Client: My target is a 3'-5' exonuclease domain-containing protein from pineapple, Ananas comosus, possibly just one domain of it. The site combines helices, loops and a short stretch of strand, and the binder is a 70-residue minibinder.

Target sequence: MASSSNGGIAANGGIAVNGGIAANRGIAVNGGIAANGGIAANGGIAGINYVVLIFEGAFSVRTTVTSSPQVASSWVQQVLRSWGSLPIGLVKVVGLTIEPQPNLLPGDDHPAAVLQLCVDQDCLIFQLLHCNSAIPPALRSFLNDPHFVFVGIDIDRNADRLQREHGLSVMKKKDLRLLAALALQNWDLLGADMKLLVREVMVVEMERPEAVRTSAWQQRVLSSQQIAYACAGAFASSELGNILLAD

Starting binder: KKIIKKVFDTPEELIEYVKSLSSSSNSKINKLTIRGSNPIIEDVLFDAKKYTFVAYKYGDKYRLVVIEKN

Co-folded model of the target and the binder:
Amino acid sequence: MASSSNGGIAANGGIAVNGGIAANRGIAVNGGIAANGGIAANGGIAGINYVVLIFEGAFSVRTTVTSSPQVASSWVQQVLRSWGSLPIGLVKVVGLTIEPQPNLLPGDDHPAAVLQLCVDQDCLIFQLLHCNSAIPPALRSFLNDPHFVFVGIDIDRNADRLQREHGLSVMKKKDLRLLAALALQNWDLLGADMKLLVREVMVVEMERPEAVRTSAWQQRVLSSQQIAYACAGAFASSELGNILLAD
Amino acid sequence: KKIIKKVFDTPEELIEYVKSLSSSSNSKINKLTIRGSNPIIEDVLFDAKKYTFVAYKYGDKYRLVVIEKN
């Protein structure tokens, strides 16, 4: 199978939008978005599929944005089908990030509005606040499947937030700040943001606009900037994990 | 383990650097992929038990992350 630059060309059903990766740039970290969304073709399941171009187009990430439990379940099943050819005992790295609902008061833990999961170049952006409190069992099982390790910045805090606010536990998790600080013997990384981690580990300058970071993540329709930001964070987390946890 | 980062002007320089690490008797031919919009895949001699390579085009340059395993 060809890389992301030509691996996302094939249509994967419905409107054939997935095979038509955006002609110019799709969603780049600093570019526009190609909306490859569609109306659900089977059973009333709906989701919007995007191709997000990360790191100046070096990577192309197939991204599903949804609040539908059924679409999230399908995404998980697709990941599990891809995993079925891997040897038993391998632990697959998953990038896990959240975007909080903006808080009005200082000192609050921000409620999780959006959950992002990235495996290789496949990303789910699940809108937790718009799923009618119907978290799919497949997603719950995935987060607790011992064949996966979930990585992210401040992942213990974010997992606590997911548990308290949405009843979602995460079984195997590792903090990217700690992994990077140990691997590079650079203790300043214990306080690093994503941009710094990516620079230090991958030699890539990642855009993390403050206006997007602090935007209204609870809104029902995410902007192209929000989708690019969320996807890039989860993808970068996954890639950092792949590097930092390589044996 | 040790992580080494390199930046090259050309994919050929990146590949030659990977080859330069092949002095180990445990080196075998492996596929090296330079990821990007137009990926480059080469058969390269290196010790895959000792090294993992993550290679990608970023801008007009080629990045290599070398993970030297214990």

How do they meet?

Consultant: The binder's strands lie against a largely hydrophobic surface that includes target Phe59, Met202, Val203, Val204 and Ile243. All structures and effects discussed here come from computation, with no experimental measurement behind them. Each step is compared with the current lead, the best design up to that point.

Client: What does T52K, in the binder's fourth strand, do?

Consultant: It is predicted to be helpful, and the variant becomes the current lead. Thr52 has no stable contact with the target, whereas Lys52 hydrogen-bonds to the backbone of target Asn242. Lysine's length probably lets it span a gap that threonine cannot.

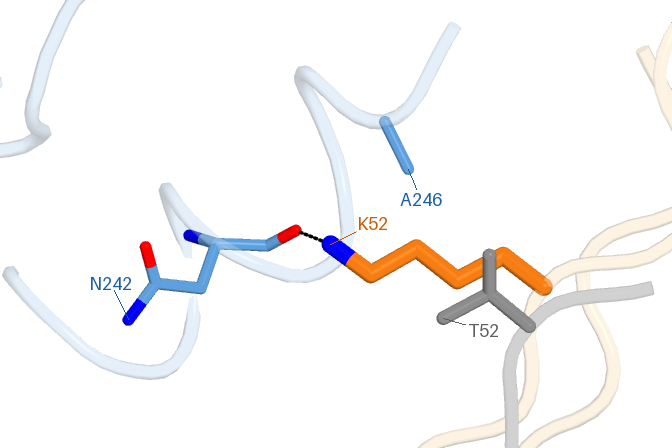
T52K beside target Asn242 and Ala246, with the old side chain in gray, the new one in orange and target residues in blue. Only one of the repeated predictions is pictured each time, with dashes for its possible hydrogen bonds; the text follows the consensus of the predictions, so the two can differ.

Client: And R63L, in the fifth strand?

Consultant: Predicted binding is reduced, so Arg63 stays. Both side chains rest against target Val203, but only arginine also hydrogen-bonds to its backbone. Elsewhere, binder Ser37 gains a hydrogen bond to the backbone of target Gly57, while binder Lys69 loses its packing against target Asp247. The losses seem to outweigh the gain.

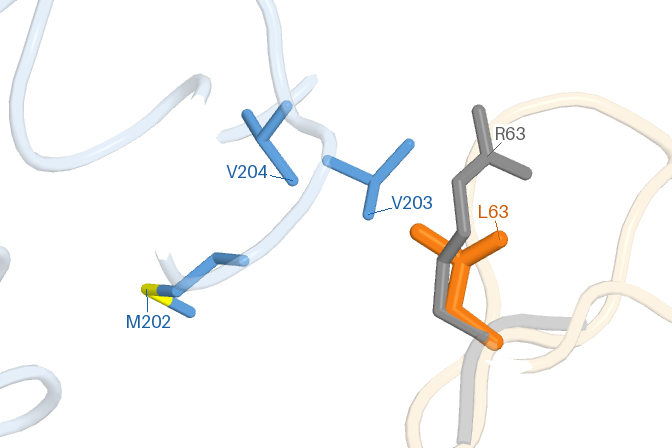
R63L with target Met202, Val203 and Val204.

Client: What about V7L in the first strand together with K52F?

Consultant: The pair is predicted to be very harmful and is dropped. In the current lead, Val7 only grazes target Val203, and Lys52 bonds to the backbone of target Asn242. The variant has no reliable placement on the target. A phenylalanine side chain cannot make that hydrogen bond, and leucine may crowd its neighbours, but either substitution could be responsible.

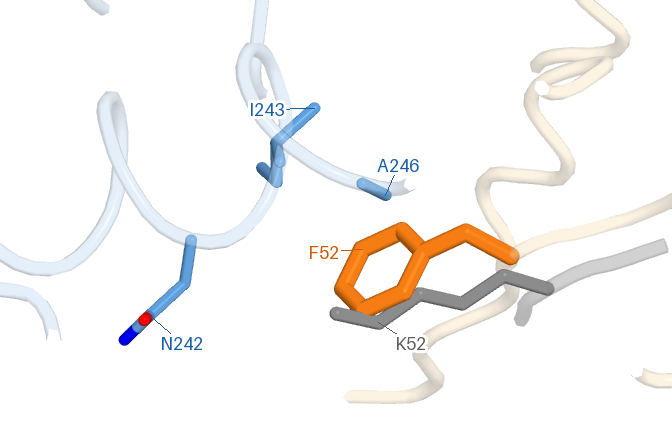
K52F overlaid on the earlier design's pose, near target Asn242, Ile243 and Ala246.

Client: How does I67M, in the fifth strand, fare?

Consultant: This variant is predicted to bind more weakly, so Ile67 is kept. Isoleucine touches target Ile243 and Ala246, and methionine trades both for Leu244. Binder Ile3 picks up target Ala183, but binder Lys69 stops packing against target Asp247. The compact, branched side chain may fit here better than a long, flexible one.

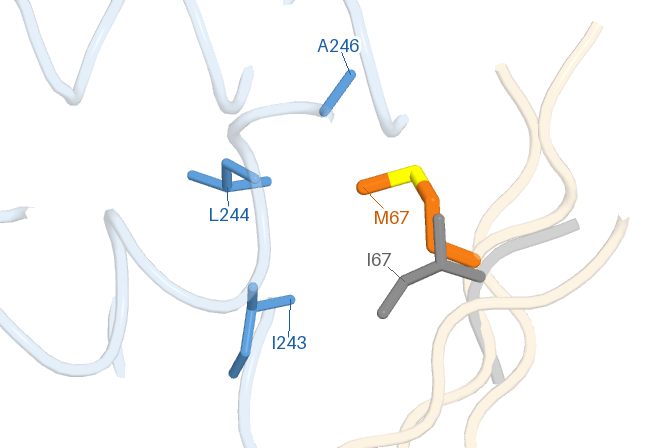
I67M among target Ile243, Leu244 and Ala246.

Client: What happens with K69Q, in the binder's tail?

Consultant: It is predicted to be harmful and is not kept. Like lysine, glutamine lies against target Asp247 and hydrogen-bonds to its backbone, so the contacts don't explain the difference. One possibility is the loss of a positive charge beside an acidic residue.

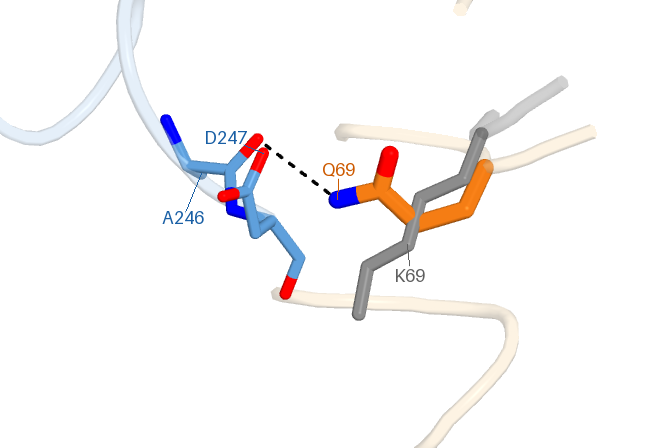
K69Q next to target Ala246 and Asp247.

Client: And K69Y at the same position?

Consultant: Predicted binding is reduced, and Lys69 remains. Tyrosine leans on target Ala246 and gives up both the packing and the hydrogen bond with Asp247. A ring against a small alanine is apparently poor compensation.

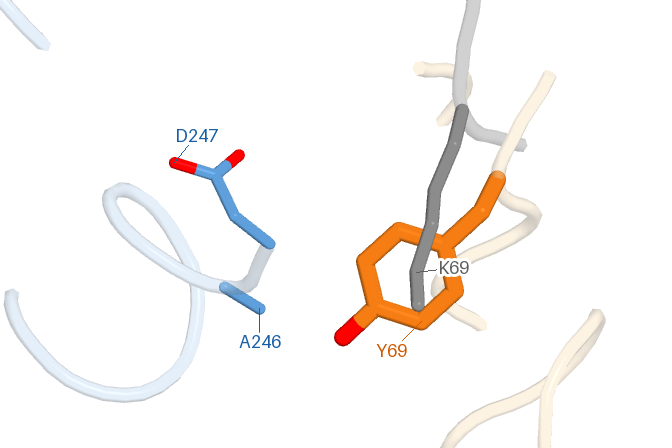
K69Y next to target Ala246 and Asp247.

Client: Back in the fifth strand, what does R63D do?

Consultant: Weaker binding is predicted, so the current lead stands. Arginine's packing and hydrogen bond at target Val203 give way to glancing contact with Met202, Val203 and Val204. Aspartate is short, negatively charged and cannot donate that bond, which probably makes it a poor partner for this nonpolar stretch.

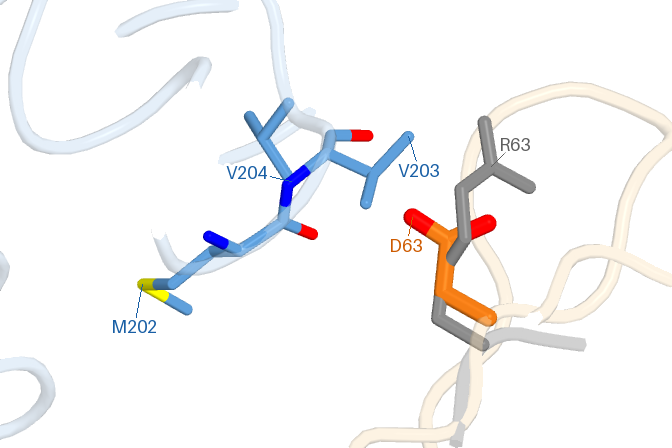
R63D facing target Met202, Val203 and Val204.

Client: What about S37P, in the loop after the second strand?

Consultant: Predicted binding is improved, and Pro37 joins Lys52 in the current lead. Serine only brushes target Gly57 and Ala58, while proline settles against Gly57. Its ring offers nonpolar surface and restricts the backbone, which may hold the loop in a suitable shape.

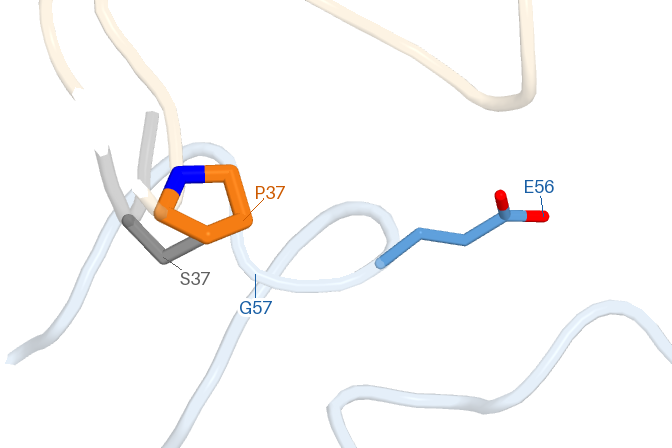
S37P near target Glu56 and Gly57, with the old binder overlaid on the new pose.

Client: The next step combines R35Q, in the second strand, with R63I. What is the result?

Consultant: The variant is predicted to bind more tightly, and both substitutions enter the current lead. Gln35 sits against target Phe59, as Arg35 does. The salt bridge that Arg35 makes with target Glu239 in the starting design is already absent before this step. Ile63 keeps the packing against target Val203 without the hydrogen bond, and binder Lys1 loses its bond to the backbone of target Ala246. These contacts don't account for the improvement, and neither substitution can be credited alone.

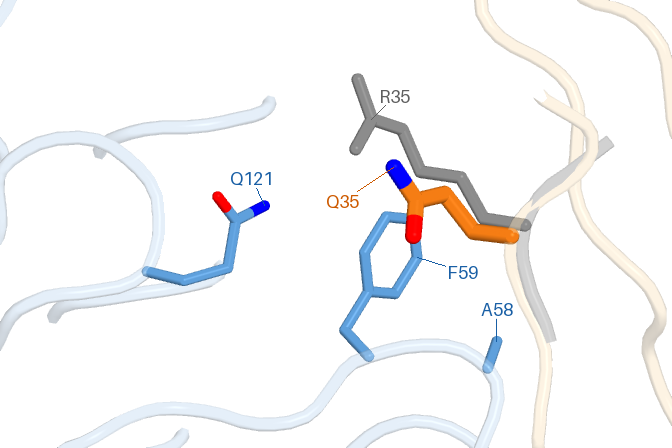
R35Q with target Ala58, Phe59 and Gln121.

Client: How about Y58L, in the fourth strand, with I63L?

Consultant: Predicted binding is greatly reduced, and neither is kept. In the current lead, Tyr58 contacts target Phe55, Glu56 and Val204 and hydrogen-bonds to the backbone of Glu205, while Ile63 covers target Val203. No dependable bound arrangement emerges for the variant. Losing tyrosine's ring and hydroxyl is a plausible cause, though the change at binder position 63 may contribute.

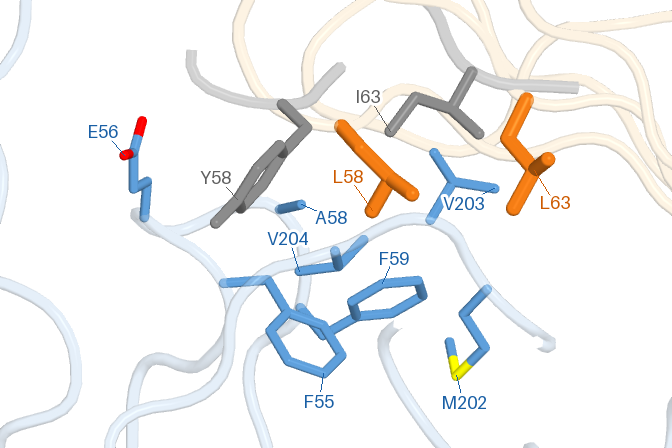
Y58L and I63L with target Phe55, Glu56, Ala58, Phe59, Met202, Val203 and Val204.

Client: And K5N in the first strand with Y56L in the fourth?

Consultant: Together they are predicted to be very harmful, so both are set aside. Lys5 bonds to the backbone of target Glu200 and lies along Val201 and Val203. Tyr56 nestles against target Phe59, Met202 and Val204 and bonds to the Met202 backbone. The variant's position on the target is uncertain. Both replacements are shorter and may fall short of these partners, but their effects can't be separated.

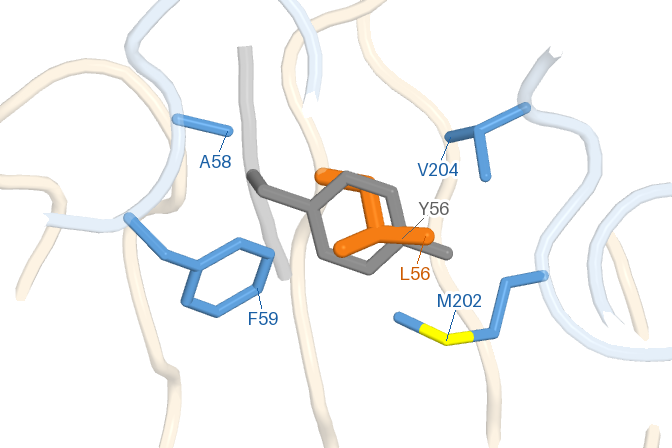
Y56L overlaid on the earlier design's pose, near target Ala58, Phe59, Met202 and Val204.

Client: What does I63D do?

Consultant: The variant is predicted to bind far more weakly, so Ile63 stays. Isoleucine makes a nonpolar contact with target Val203, and with aspartate there is no trustworthy model of the complex. As with R63D, a short, charged group seems ill suited to this hydrophobic patch.

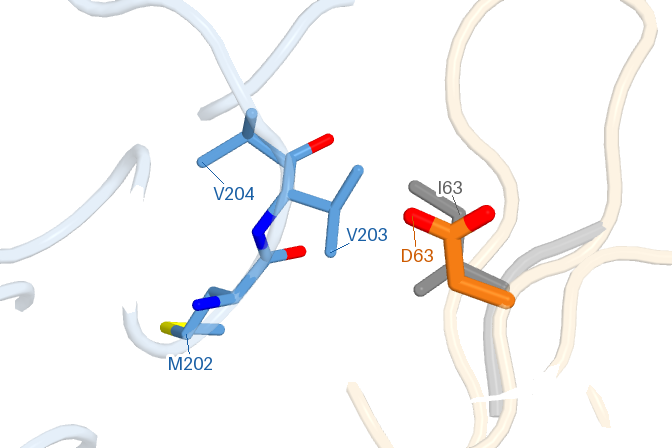
I63D overlaid on the earlier design's pose, beside target Met202, Val203 and Val204.

Client: What about V65F, further along the fifth strand?

Consultant: It is predicted to be very harmful and is rejected. Val65 rests on target Ile243, whereas the phenylalanine variant cannot be placed with confidence. Both residues are hydrophobic, so the likely problem is a ring too bulky for the space.

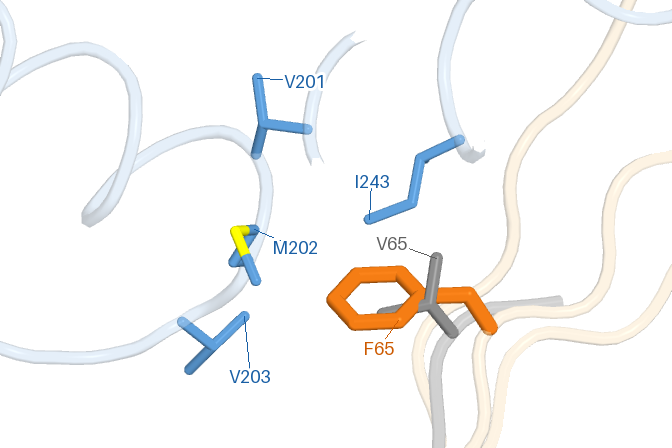
V65F with target Val201, Met202, Val203 and Ile243.

Client: And V65P?

Consultant: Predicted binding is again sharply reduced, and Val65 is retained. No convincing complex shows what becomes of the contact with target Ile243. Proline is close to valine in size but lacks the backbone NH used in strand pairing, so it may distort the sheet. What suits the binder's loop at position 37 need not suit a strand.

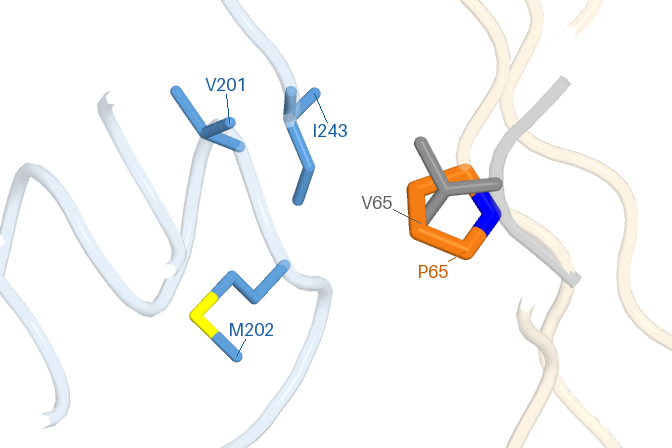
V65P with target Val201, Met202 and Ile243.

Client: How does Y56V fare on its own?

Consultant: Much weaker binding is predicted, so Tyr56 stays. The binding mode is unresolved with valine, which probably cannot span target Phe59, Met202 and Val204 and has no hydroxyl to offer the Met202 backbone. This single substitution shows the tyrosine's importance more directly than the earlier pair does.

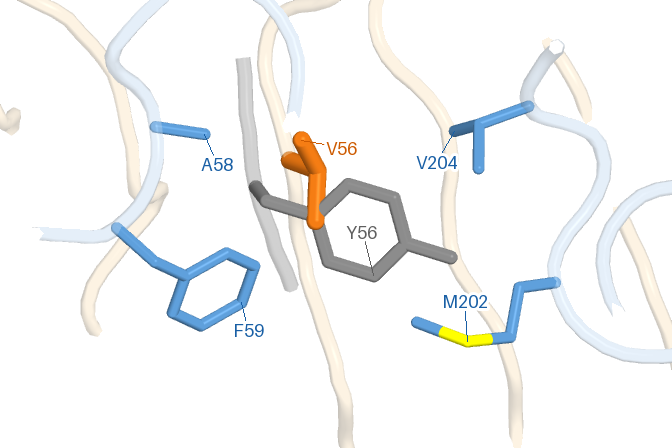
Y56V among target Ala58, Phe59, Met202 and Val204.

Client: What happens when V65M is combined with K69H?

Consultant: The combination is predicted to be very harmful, and the current lead is unchanged. Met65 keeps target Ile243 and adds Met202. His69 keeps target Asp247, bonds to its backbone and adds Ala246. However, the binder shifts, and its Lys5 loses contact with target Val201. The added contacts may come at the expense of the overall fit, though neither substitution can be singled out.

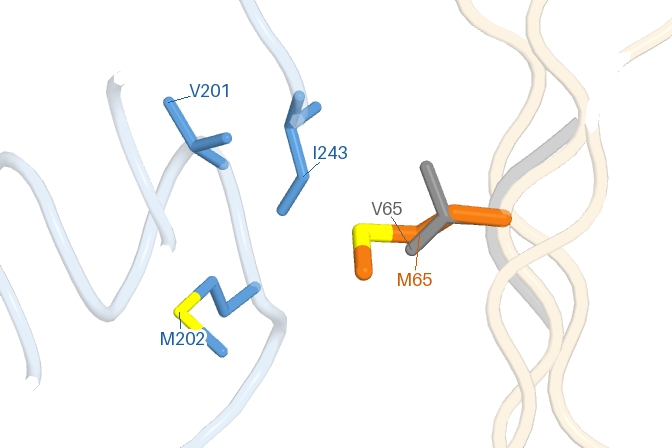
V65M near target Val201, Met202 and Ile243, with the old binder overlaid on the new pose.

Client: Which design comes out best overall?

Consultant: The one carrying R35Q, S37P, T52K and R63I. It is predicted to bind far more tightly than the start, with a confidently modelled interface.

Its sequence: KKIIKKVFDTPEELIEYVKSLSSSSNSKINKLTIQGPNPIIEDVLFDAKKYKFVAYKYGDKYILVVIEKN

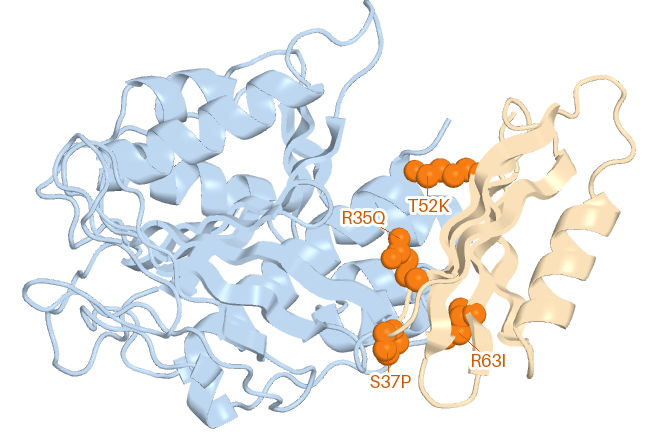
The whole final complex, with the target in pale blue, the binder in pale orange and side chains that differ from the start as orange spheres.

Client: So what does this target want from a binder?

Consultant: The predictions favor close hydrophobic packing supported by hydrogen bonds to the target's backbone. Binder Tyr56 supplies both around target Phe59 and Met202. Binder Tyr58 does likewise around target Phe55 and Glu205, although its evidence comes from a paired substitution. Along the fifth strand, they favor branched nonpolar residues: Ile63 against target Val203, and Val65 and Ile67 against target Ile243.

Around these, binder Lys5 and Lys52 reach the backbones of target Glu200 and Asn242, and Lys69 is preferred to glutamine or tyrosine beside target Asp247. Proline suits binder position 37, and in the final design binder Gly36 and Gly59 make backbone hydrogen bonds to target Ala58 and Glu56. Binder Gln35 is supported only in combination with Ile63.

In the binder, the predictions argue against a small side chain at 56, aspartate at 63, phenylalanine or proline at 65, and methionine at 67. Leucine at 63 also ranks below arginine, so shape appears to matter as well as hydrophobicity.